Ranked variants of a minibinder against an archaeal ATP-binding protein

The target was an ATP-binding protein from Euryarchaeota.

Target sequence: MAELTVRADLSALEAIADFLAETLAGCGDELVFAIQLAVDEACSNIILYGYGGEPGSISIACTADEDAVHVTITDDGVAFDPLTAPPPPLDVPVEERPIGGLGVHFIRTVTDSVTYAREGEKNILSMEKKRPASG

Starting binder sequence: NQENRVVIKRFQRLFRAAKVLSKKPEKTEKAAKLVALMFLFLAQNRSKLTKKAFEKLLKKAKGLKAQIDAQ

Structure prediction before any mutation:
């Protein structure tokens, strides 16, 4: 298991991406790019909405076994379930849509499982992406 | 500005993920869904982008859509 803790700031997104690329080296571009996208969107949401502009932190834990990659993102921000965003209105003009809420759709599209839990004062977002079968 | 650069980097991750899926025939449906989300992402973030950056990213999204539609 590899773990990274960063300040909840947009400047940290590059470090998060690098951490994931290093941790998942050898897992193939589809998996690495999918996890980087999903985590970037989840962390962007925490940074923009989780702390109300106040200082905070984000912890990312990443493990890979032969079957799947597992990522857990933890923050101490306000309770915020990013998975409850409405479906994207692909056939509605942009000016009629709610601002925000697209990140969950990126996450669900590129991962195989994503769940949210609020445990005490922590938000915990867990993701899984299956690896290609080796046999 | 900082907002513009952040949106560009977020778009680049979305584009790269969609592009790698677009190269795999069995993943075409997911690639197409990410491309649709790219257009929504650009529309949602239009005010944070310079006109030049928006037009450049939109051209990239349209190009990838055309590639997928031709498959």
């Amino acid at each position: 298991m590899a773990e990274l803790t960063v300040r909840a700031d947009l400047s940290a997104l590059e470090a998060i991406a690098d951490f994931l690329a290093e941790t998942l080296a050898g897992c193939g571009d589809e998996l690495v790019f999918a996890i980087q996208l999903a985590v970037d969107e989840a962390c962007s949401n925490i940074i923009l909405y989780g702390y109300g502009g106040e200082p905070g932190s984000i912890s990312i834990a990443c493990t890979a076994d032969e079957d799947a990659v597992h990522v857990t993102i933890t923050d101490d921000g306000v309770a915020f379930d990013p998975l409850t965003a409405p479906p994207p209105p692909l056939d509605v003009p942009v000016e009629e849509r709610p601002i925000g809420g697209l990140g969950v759709h990126f996450i669900r599209t590129v991962t195989d499982s994503v769940t949210y839990a609020r445990e005490g004062e922590k938000n915990i977002l867990s993701m899984e992406k299956k690896r290609p079968a080796s046999g | 500005n900082q907002e513009n650069r952040v949106v560009i980097k977020r778009f680049q991750r979305l584009f790269r993920a969609a592009k790698v899926l677009s190269k795999k025939p069995e993943k075409t449906e997911k690639a197409a869904k990410l491309v649709a989300l790219m257009f929504l992402f650009l529309a949602q973030n239009r005010s944070k982008l310079t006109k030049k950056a928006f037009e450049k990213l939109l051209k990239k999204a349209k190009g990838l859509k055309a590639q997928i539609d031709a498959q």

All structures and binding outcomes here were predicted from modelled interfaces, and none was measured.

Round 1 tested Phe41Trp in the binder's second helix, where phenylalanine had rested against target Phe106. Under this edit, the predicted interface became stronger. Tryptophan kept that contact and also reached target Leu102, while binder Arg10 gained contacts with target Asp40, Ser44 and Phe106. The larger ring probably covered the hydrophobic patch more fully. This variant became the template, the running best on which further edits were made.

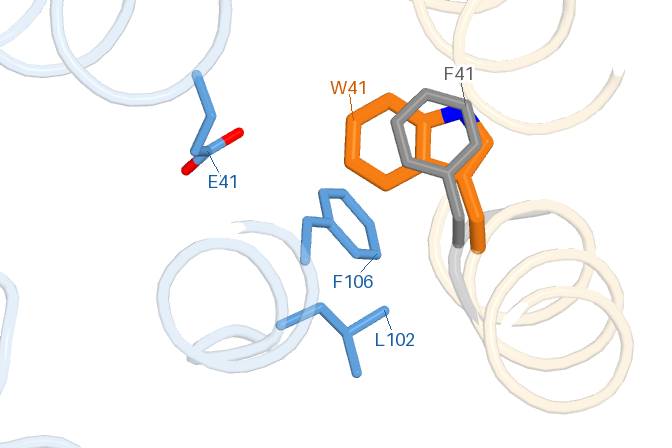
Phe41Trp near target Glu41, Leu102 and Phe106, with the old side chain gray, the new one orange and target residues blue. Each close-up shows one of several predicted models, with close polar atoms joined by dashes; the text goes by what most predictions agree on, which may be fewer bonds.

Round 2 introduced Lys27Val in a binder loop, where lysine had formed a salt bridge with target Glu30. The direction of predicted binding was sharply downward. Valine made no lasting contact with the target, suggesting that the charge pair had mattered.

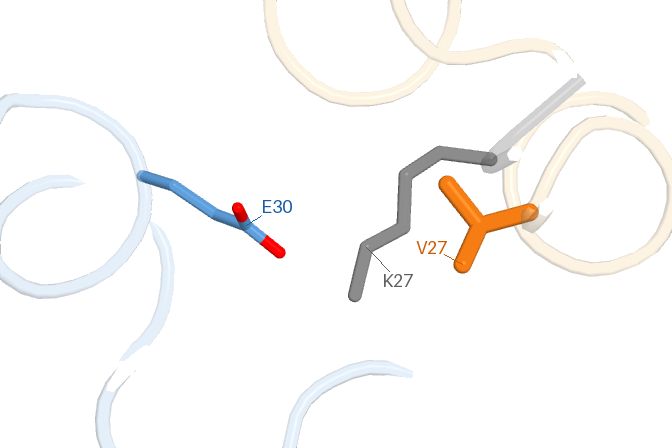
Lys27Val beside target Glu30.

Round 3 combined Leu40Ile and Gln44Phe in the second helix. Leucine had touched target Leu90, Arg97 and Leu102; glutamine had touched target Ile99 and Leu102 and hydrogen-bonded to the Gly100 backbone. When introduced into the template, the pair impaired predicted binding. Both residues still met target Leu102, with isoleucine also against Val94 and Arg97 and phenylalanine against Pro98. They may have fitted this target loop less well, though neither was tested alone.

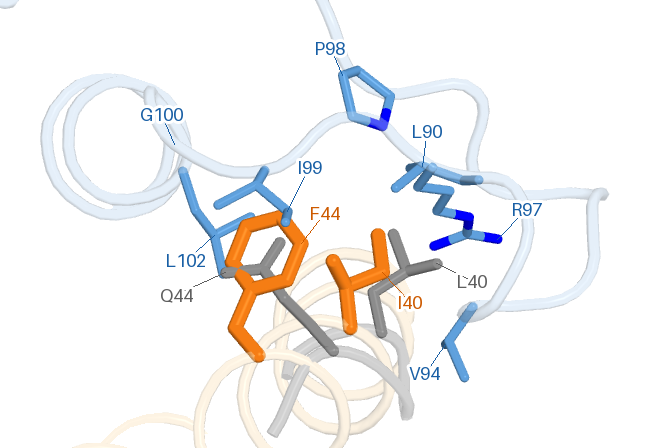
Leu40Ile and Gln44Phe near target Leu90, Val94, Arg97, Pro98, Gly100 and Leu102.

Round 4 paired Arg13Ile with Trp41Leu. The first-helix arginine had formed salt bridges with target Glu14 and Asp40 and lain against Leu37, while tryptophan had covered target Leu102 and Phe106. Under these edits, computed affinity fell steeply. The binder could not be placed reliably on the target. Lost charge pairing, reduced hydrophobic bulk or both could have been responsible.

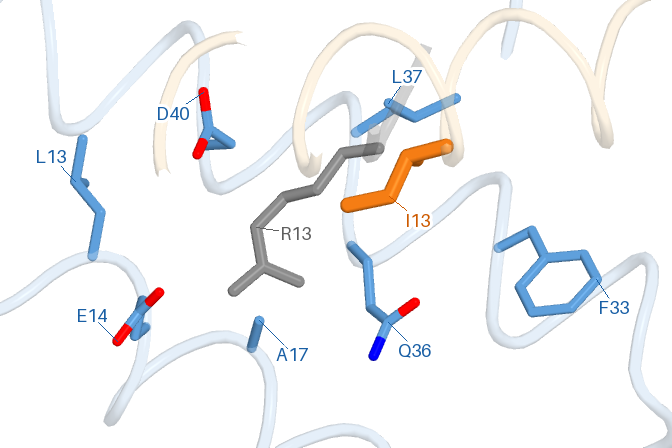
Arg13Ile near target Glu14, Leu37 and Asp40.

Round 5 tested Val6Leu in the first helix, where valine had only grazed target Leu10. The prediction was no appreciable difference. Leucine settled against that residue, but the added contact apparently contributed little, and the edit was not kept.

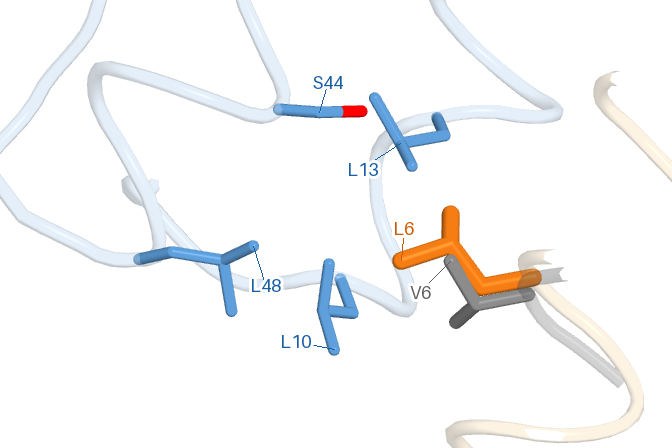
Val6Leu near target Leu10, Leu13, Ser44 and Leu48.

Round 6 applied Lys27Arg to the loop lysine that had paired with target Glu30. The modelled interface became neither stronger nor weaker, and the template stood. Arginine preserved the salt bridge and lay against the glutamate. Alongside the valine result, this suggested that the position needed a long, positive side chain, with either basic residue serving.

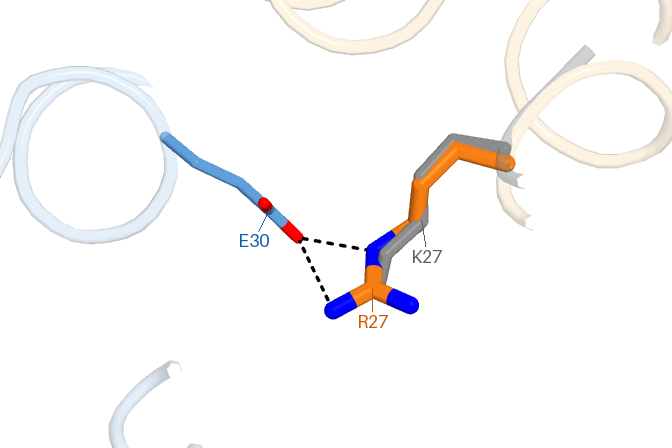
Lys27Arg beside target Glu30.

Round 7 combined Arg13His and Lys33Ser. Arginine had engaged target Glu14, Leu37 and Asp40, and the second-helix lysine had touched target Thr109. Predicted binding went sharply downward. No dependable bound arrangement emerged, so there were no new contacts to explain the result, although both edits shortened a side chain and probably removed positive charge.

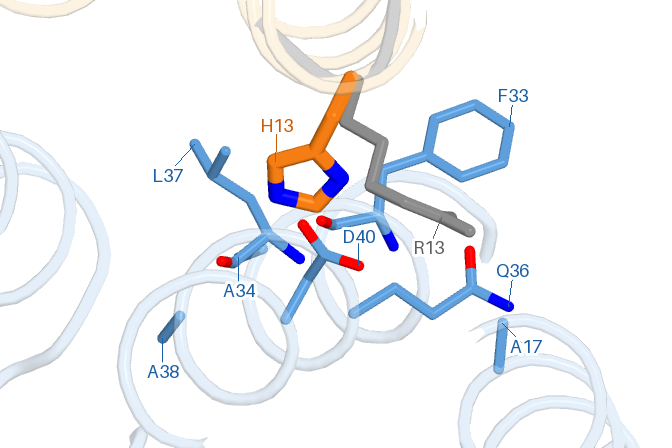
Arg13His, overlaid on the template's pose, near target Gln36, Leu37 and Asp40.

Round 8 again replaced the arginine bridging target Glu14 and Asp40, pairing Arg13His with Lys30Gln. The second-helix lysine had touched target Thr109 and sat near the like-charged Lys129. Introduced together, the edits impaired predicted binding. Histidine contacted target Leu37 and Asp40 without salt bridges, glutamine hydrogen-bonded to the target Thr109 backbone, and binder Lys9 lost its bridge to target Glu14. Reduced charge pairing was a plausible cause in this template, but the edits' effects could not be separated.

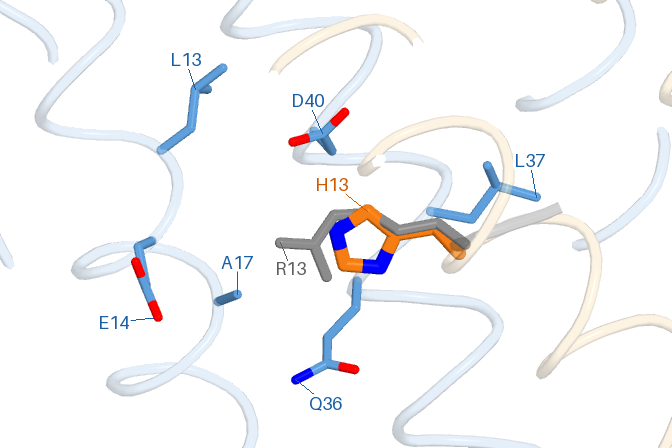
Arg13His near target Glu14, Leu37 and Asp40.

Round 9 tested Arg13Lys with Gln44Arg. The original arginine had contacted target Glu14, Leu37 and Asp40, and the glutamine target Ile99, Gly100 and Leu102. Under this pair, expected affinity moved far downward. The model gave no trustworthy placement of the binder. Keeping a positive charge at binder position 13 was therefore not sufficient here, and either edit could have been at fault.

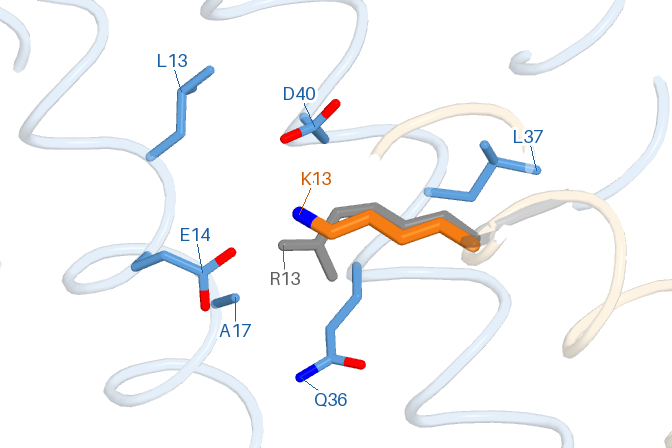
Arg13Lys, overlaid on the template's pose, near target Glu14, Leu37 and Asp40.

Round 10 introduced Arg16Ile in the first helix, where arginine had lain against target Phe33 and hydrogen-bonded to Gln36. The prediction was much worse binding. Isoleucine retained only the Phe33 contact. Its side chain cannot donate a hydrogen bond, so losing the link to target Gln36 was the likely cost.

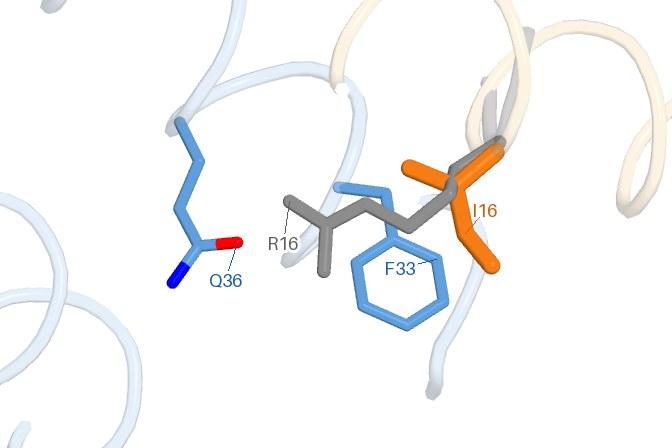
Arg16Ile beside target Phe33 and Gln36.

Round 11 combined Leu14Lys and Gln44Asn. The first-helix leucine had touched target Leu37 and Phe106, and the glutamine had engaged target Ile99, Gly100 and Leu102. Under these edits, the predicted interface became stronger. Lysine kept leucine's contacts and added a salt bridge to target Glu41, whereas asparagine only skimmed the target around Gly100. Binder Ala17 also came against target Phe33 and Leu37. Lysine's hydrocarbon stem and charged tip plausibly suited a hydrophobic site with an acidic rim, though the gain belonged to the pair. Both edits joined Phe41Trp in the template.

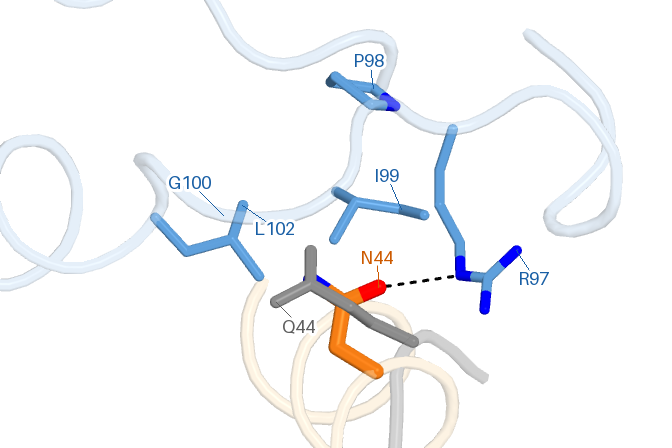
Gln44Asn near target Arg97, Pro98, Ile99, Gly100 and Leu102.

Round 12 applied Arg13Ile and Leu40Asp to the new template, in which arginine had bridged target Glu14 and Asp40 and leucine had touched target Leu102. Predicted binding shifted in neither direction, and the pair was not kept. Isoleucine rested on target Leu37 and Asp40, and aspartate still met Leu102. Binder Lys14 may have made the arginine's charge dispensable, but unlike round 4, this variant also retained binder Trp41.

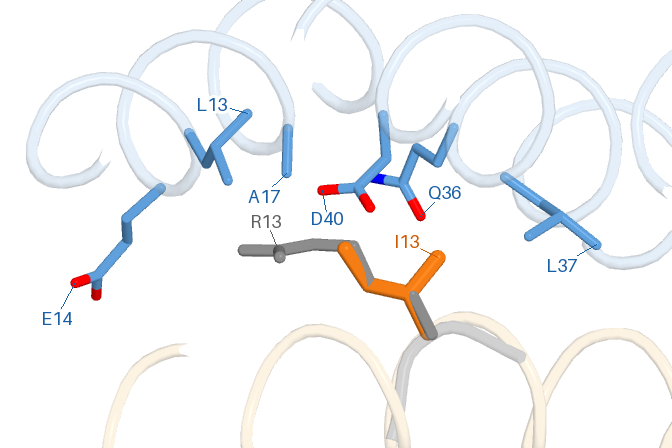
Arg13Ile near target Glu14, Gln36, Leu37 and Asp40.

Round 13 tested Ala66Lys in the third helix, where alanine had made no stable contact with the target. When introduced, the edit had essentially no effect on predicted binding and was set aside. Lysine made no stable contact either, consistent with a position outside the interface.

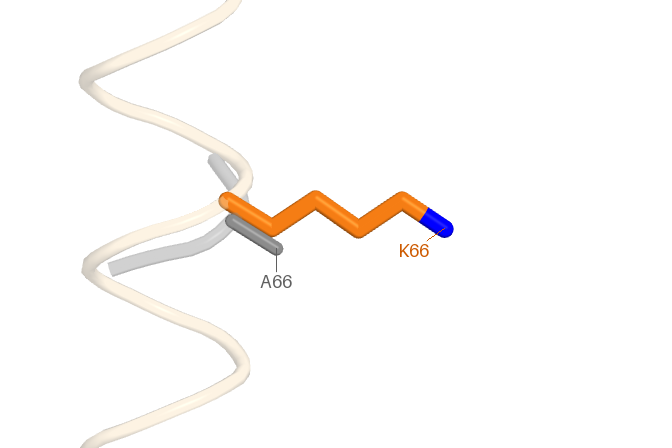
Ala66Lys, with no target residue near enough to draw.

Round 14 paired Lys24Glu with Leu34Val. The loop lysine had formed a salt bridge with target Glu30, and the second-helix leucine had touched target Phe106, Thr109 and Val110. Computed affinity hardly moved, leaving the template unchanged. Glutamate placed a like charge near target Glu30, and valine no longer reached Val110. The contacts did not explain this tolerance, though binder Lys27 now lay against target Glu30 and may have compensated.

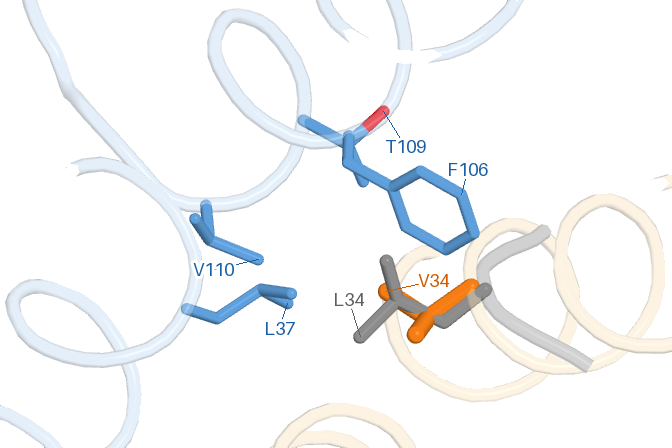
Leu34Val near target Leu37, Phe106, Thr109 and Val110.

Round 15 introduced Lys14Val, replacing the lysine that had touched target Leu37 and Phe106 and paired with Glu41. The prediction was worse binding. Valine kept the hydrophobic contacts but lost the salt bridge, and binder Arg10 and Ala17 lost some packing. This single edit supported the inference that lysine's charge and reach had contributed in round 11.

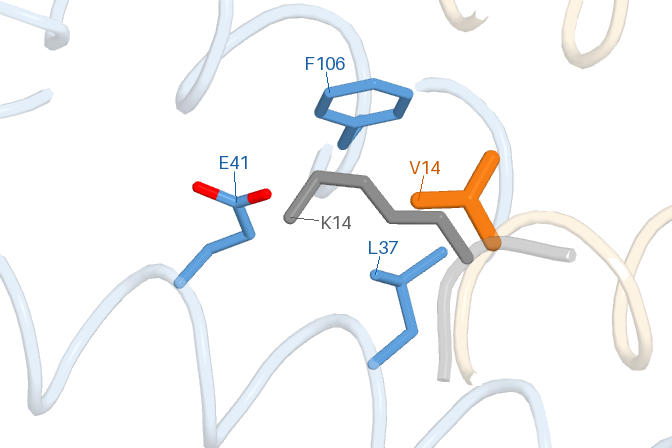
Lys14Val beside target Leu37, Glu41 and Phe106.

Round 16 combined Leu21Phe and Lys33Met. The first-helix leucine had touched target Glu30, and the lysine target Thr109. Under these edits, the modelled interface was about as strong as before, and neither was retained. Phenylalanine added contacts with target Ala34 and Val110, and methionine with target Leu90. Binder Lys27 replaced Lys30 near the like-charged target Lys129. The wider hydrophobic coverage apparently brought no net benefit.

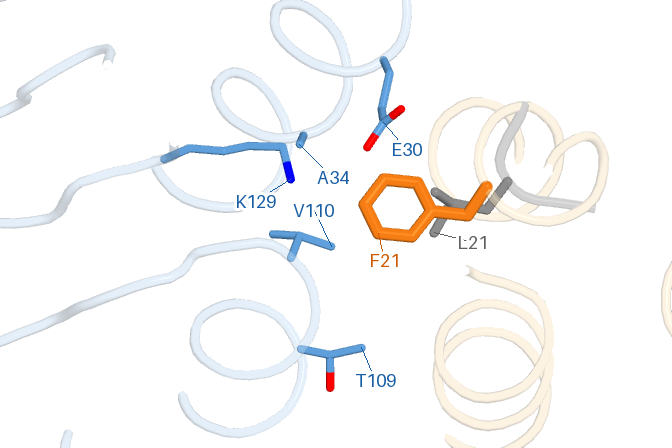
Leu21Phe near target Glu30, Ala34, Val110 and Lys129.

Round 17 tested Lys33Arg alone, at the lysine resting on target Thr109. Predicted binding stayed level, and the template was kept. Arginine added a hydrogen bond to that threonine, and binder Leu40 reached target Leu90. The new bond may have done little more than replace one with water.

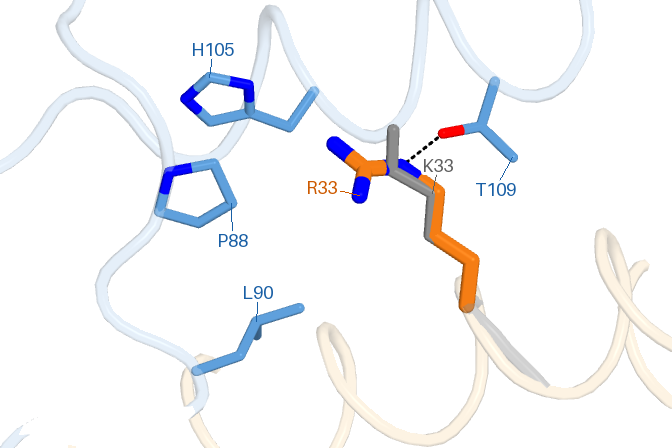
Lys33Arg near target Pro88, Leu90, His105 and Thr109.

Round 18 paired Lys9His and Arg13Lys in the first helix. Both original residues had formed salt bridges with target Glu14, and the arginine also with Asp40. Introduced together, the edits left predicted binding about the same and were not adopted. Histidine touched target Leu13 and Glu14 and hydrogen-bonded to Asp40, while lysine lay against target Leu37 and Asp40. As in round 12, the salt bridges of binder Arg13 appeared dispensable in this template.

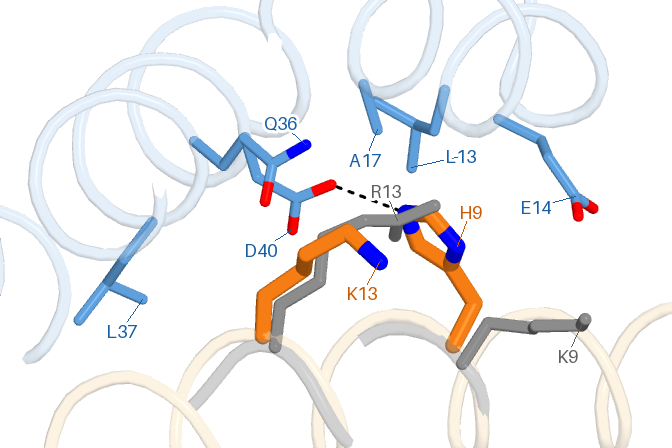
Lys9His and Arg13Lys near target Leu13, Glu14, Leu37 and Asp40.

Round 19 introduced Lys33Tyr, again replacing the lysine against target Thr109. Under this edit, expected affinity did not move appreciably. Tyrosine kept that contact and extended to target Pro88 and Leu90. Together with the methionine and arginine results, this suggested that extra contact from this position added little.

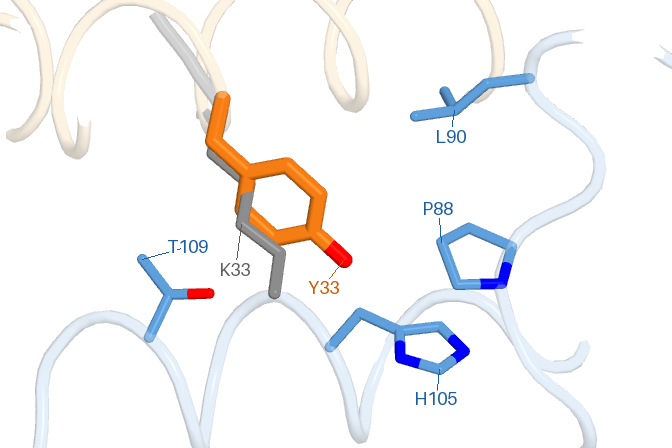
Lys33Tyr near target Pro88, Leu90, His105 and Thr109.

The best design overall was the round 11 template, carrying Leu14Lys, Phe41Trp and Gln44Asn. Its interface was modelled with confidence, and its predicted binding was far better than that of the starting binder.

Final binder sequence: NQENRVVIKRFQRKFRAAKVLSKKPEKTEKAAKLVALMFLWLANNRSKLTKKAFEKLLKKAKGLKAQIDAQ

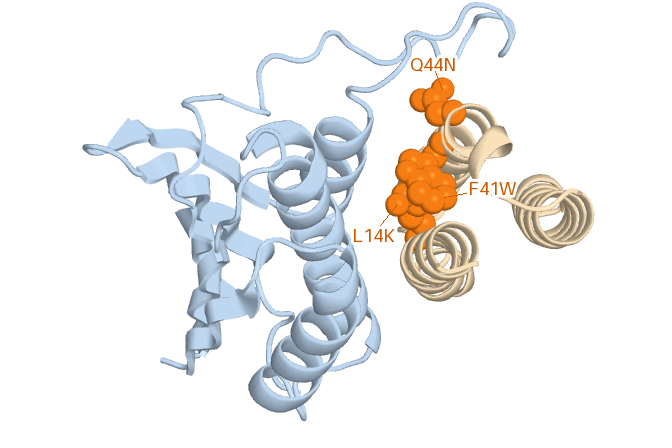
The final complex, with the target pale blue, the binder pale orange and the side chains that differ from the start as orange spheres.

Overall, the predictions favored a binder that met the target's acidic residues with long, positive side chains and covered its hydrophobic patch with bulky ones. The clearest preferences were tryptophan at binder position 41 against target Leu102 and Phe106, lysine at 14 reaching target Glu41, arginine at 16 bonding to target Gln36, and lysine or arginine at 27 facing target Glu30. Binder Arg10, paired with target Asp40 and Glu41, and binder Leu37, against target His105 and Phe106, also lay in the interface but were never varied.

The predictions argued against short or branched hydrophobic replacements at binder positions 14, 16 and 27, and against combining Ile40 with Phe44. Arginine remained the cautious choice at 13, since its replacements, always made alongside another edit, were tolerated only in the template containing Lys14 and Asn44. The larger side chains tried at 6, 21 and 33, and added charge away from the interface at 66, offered no predicted gain.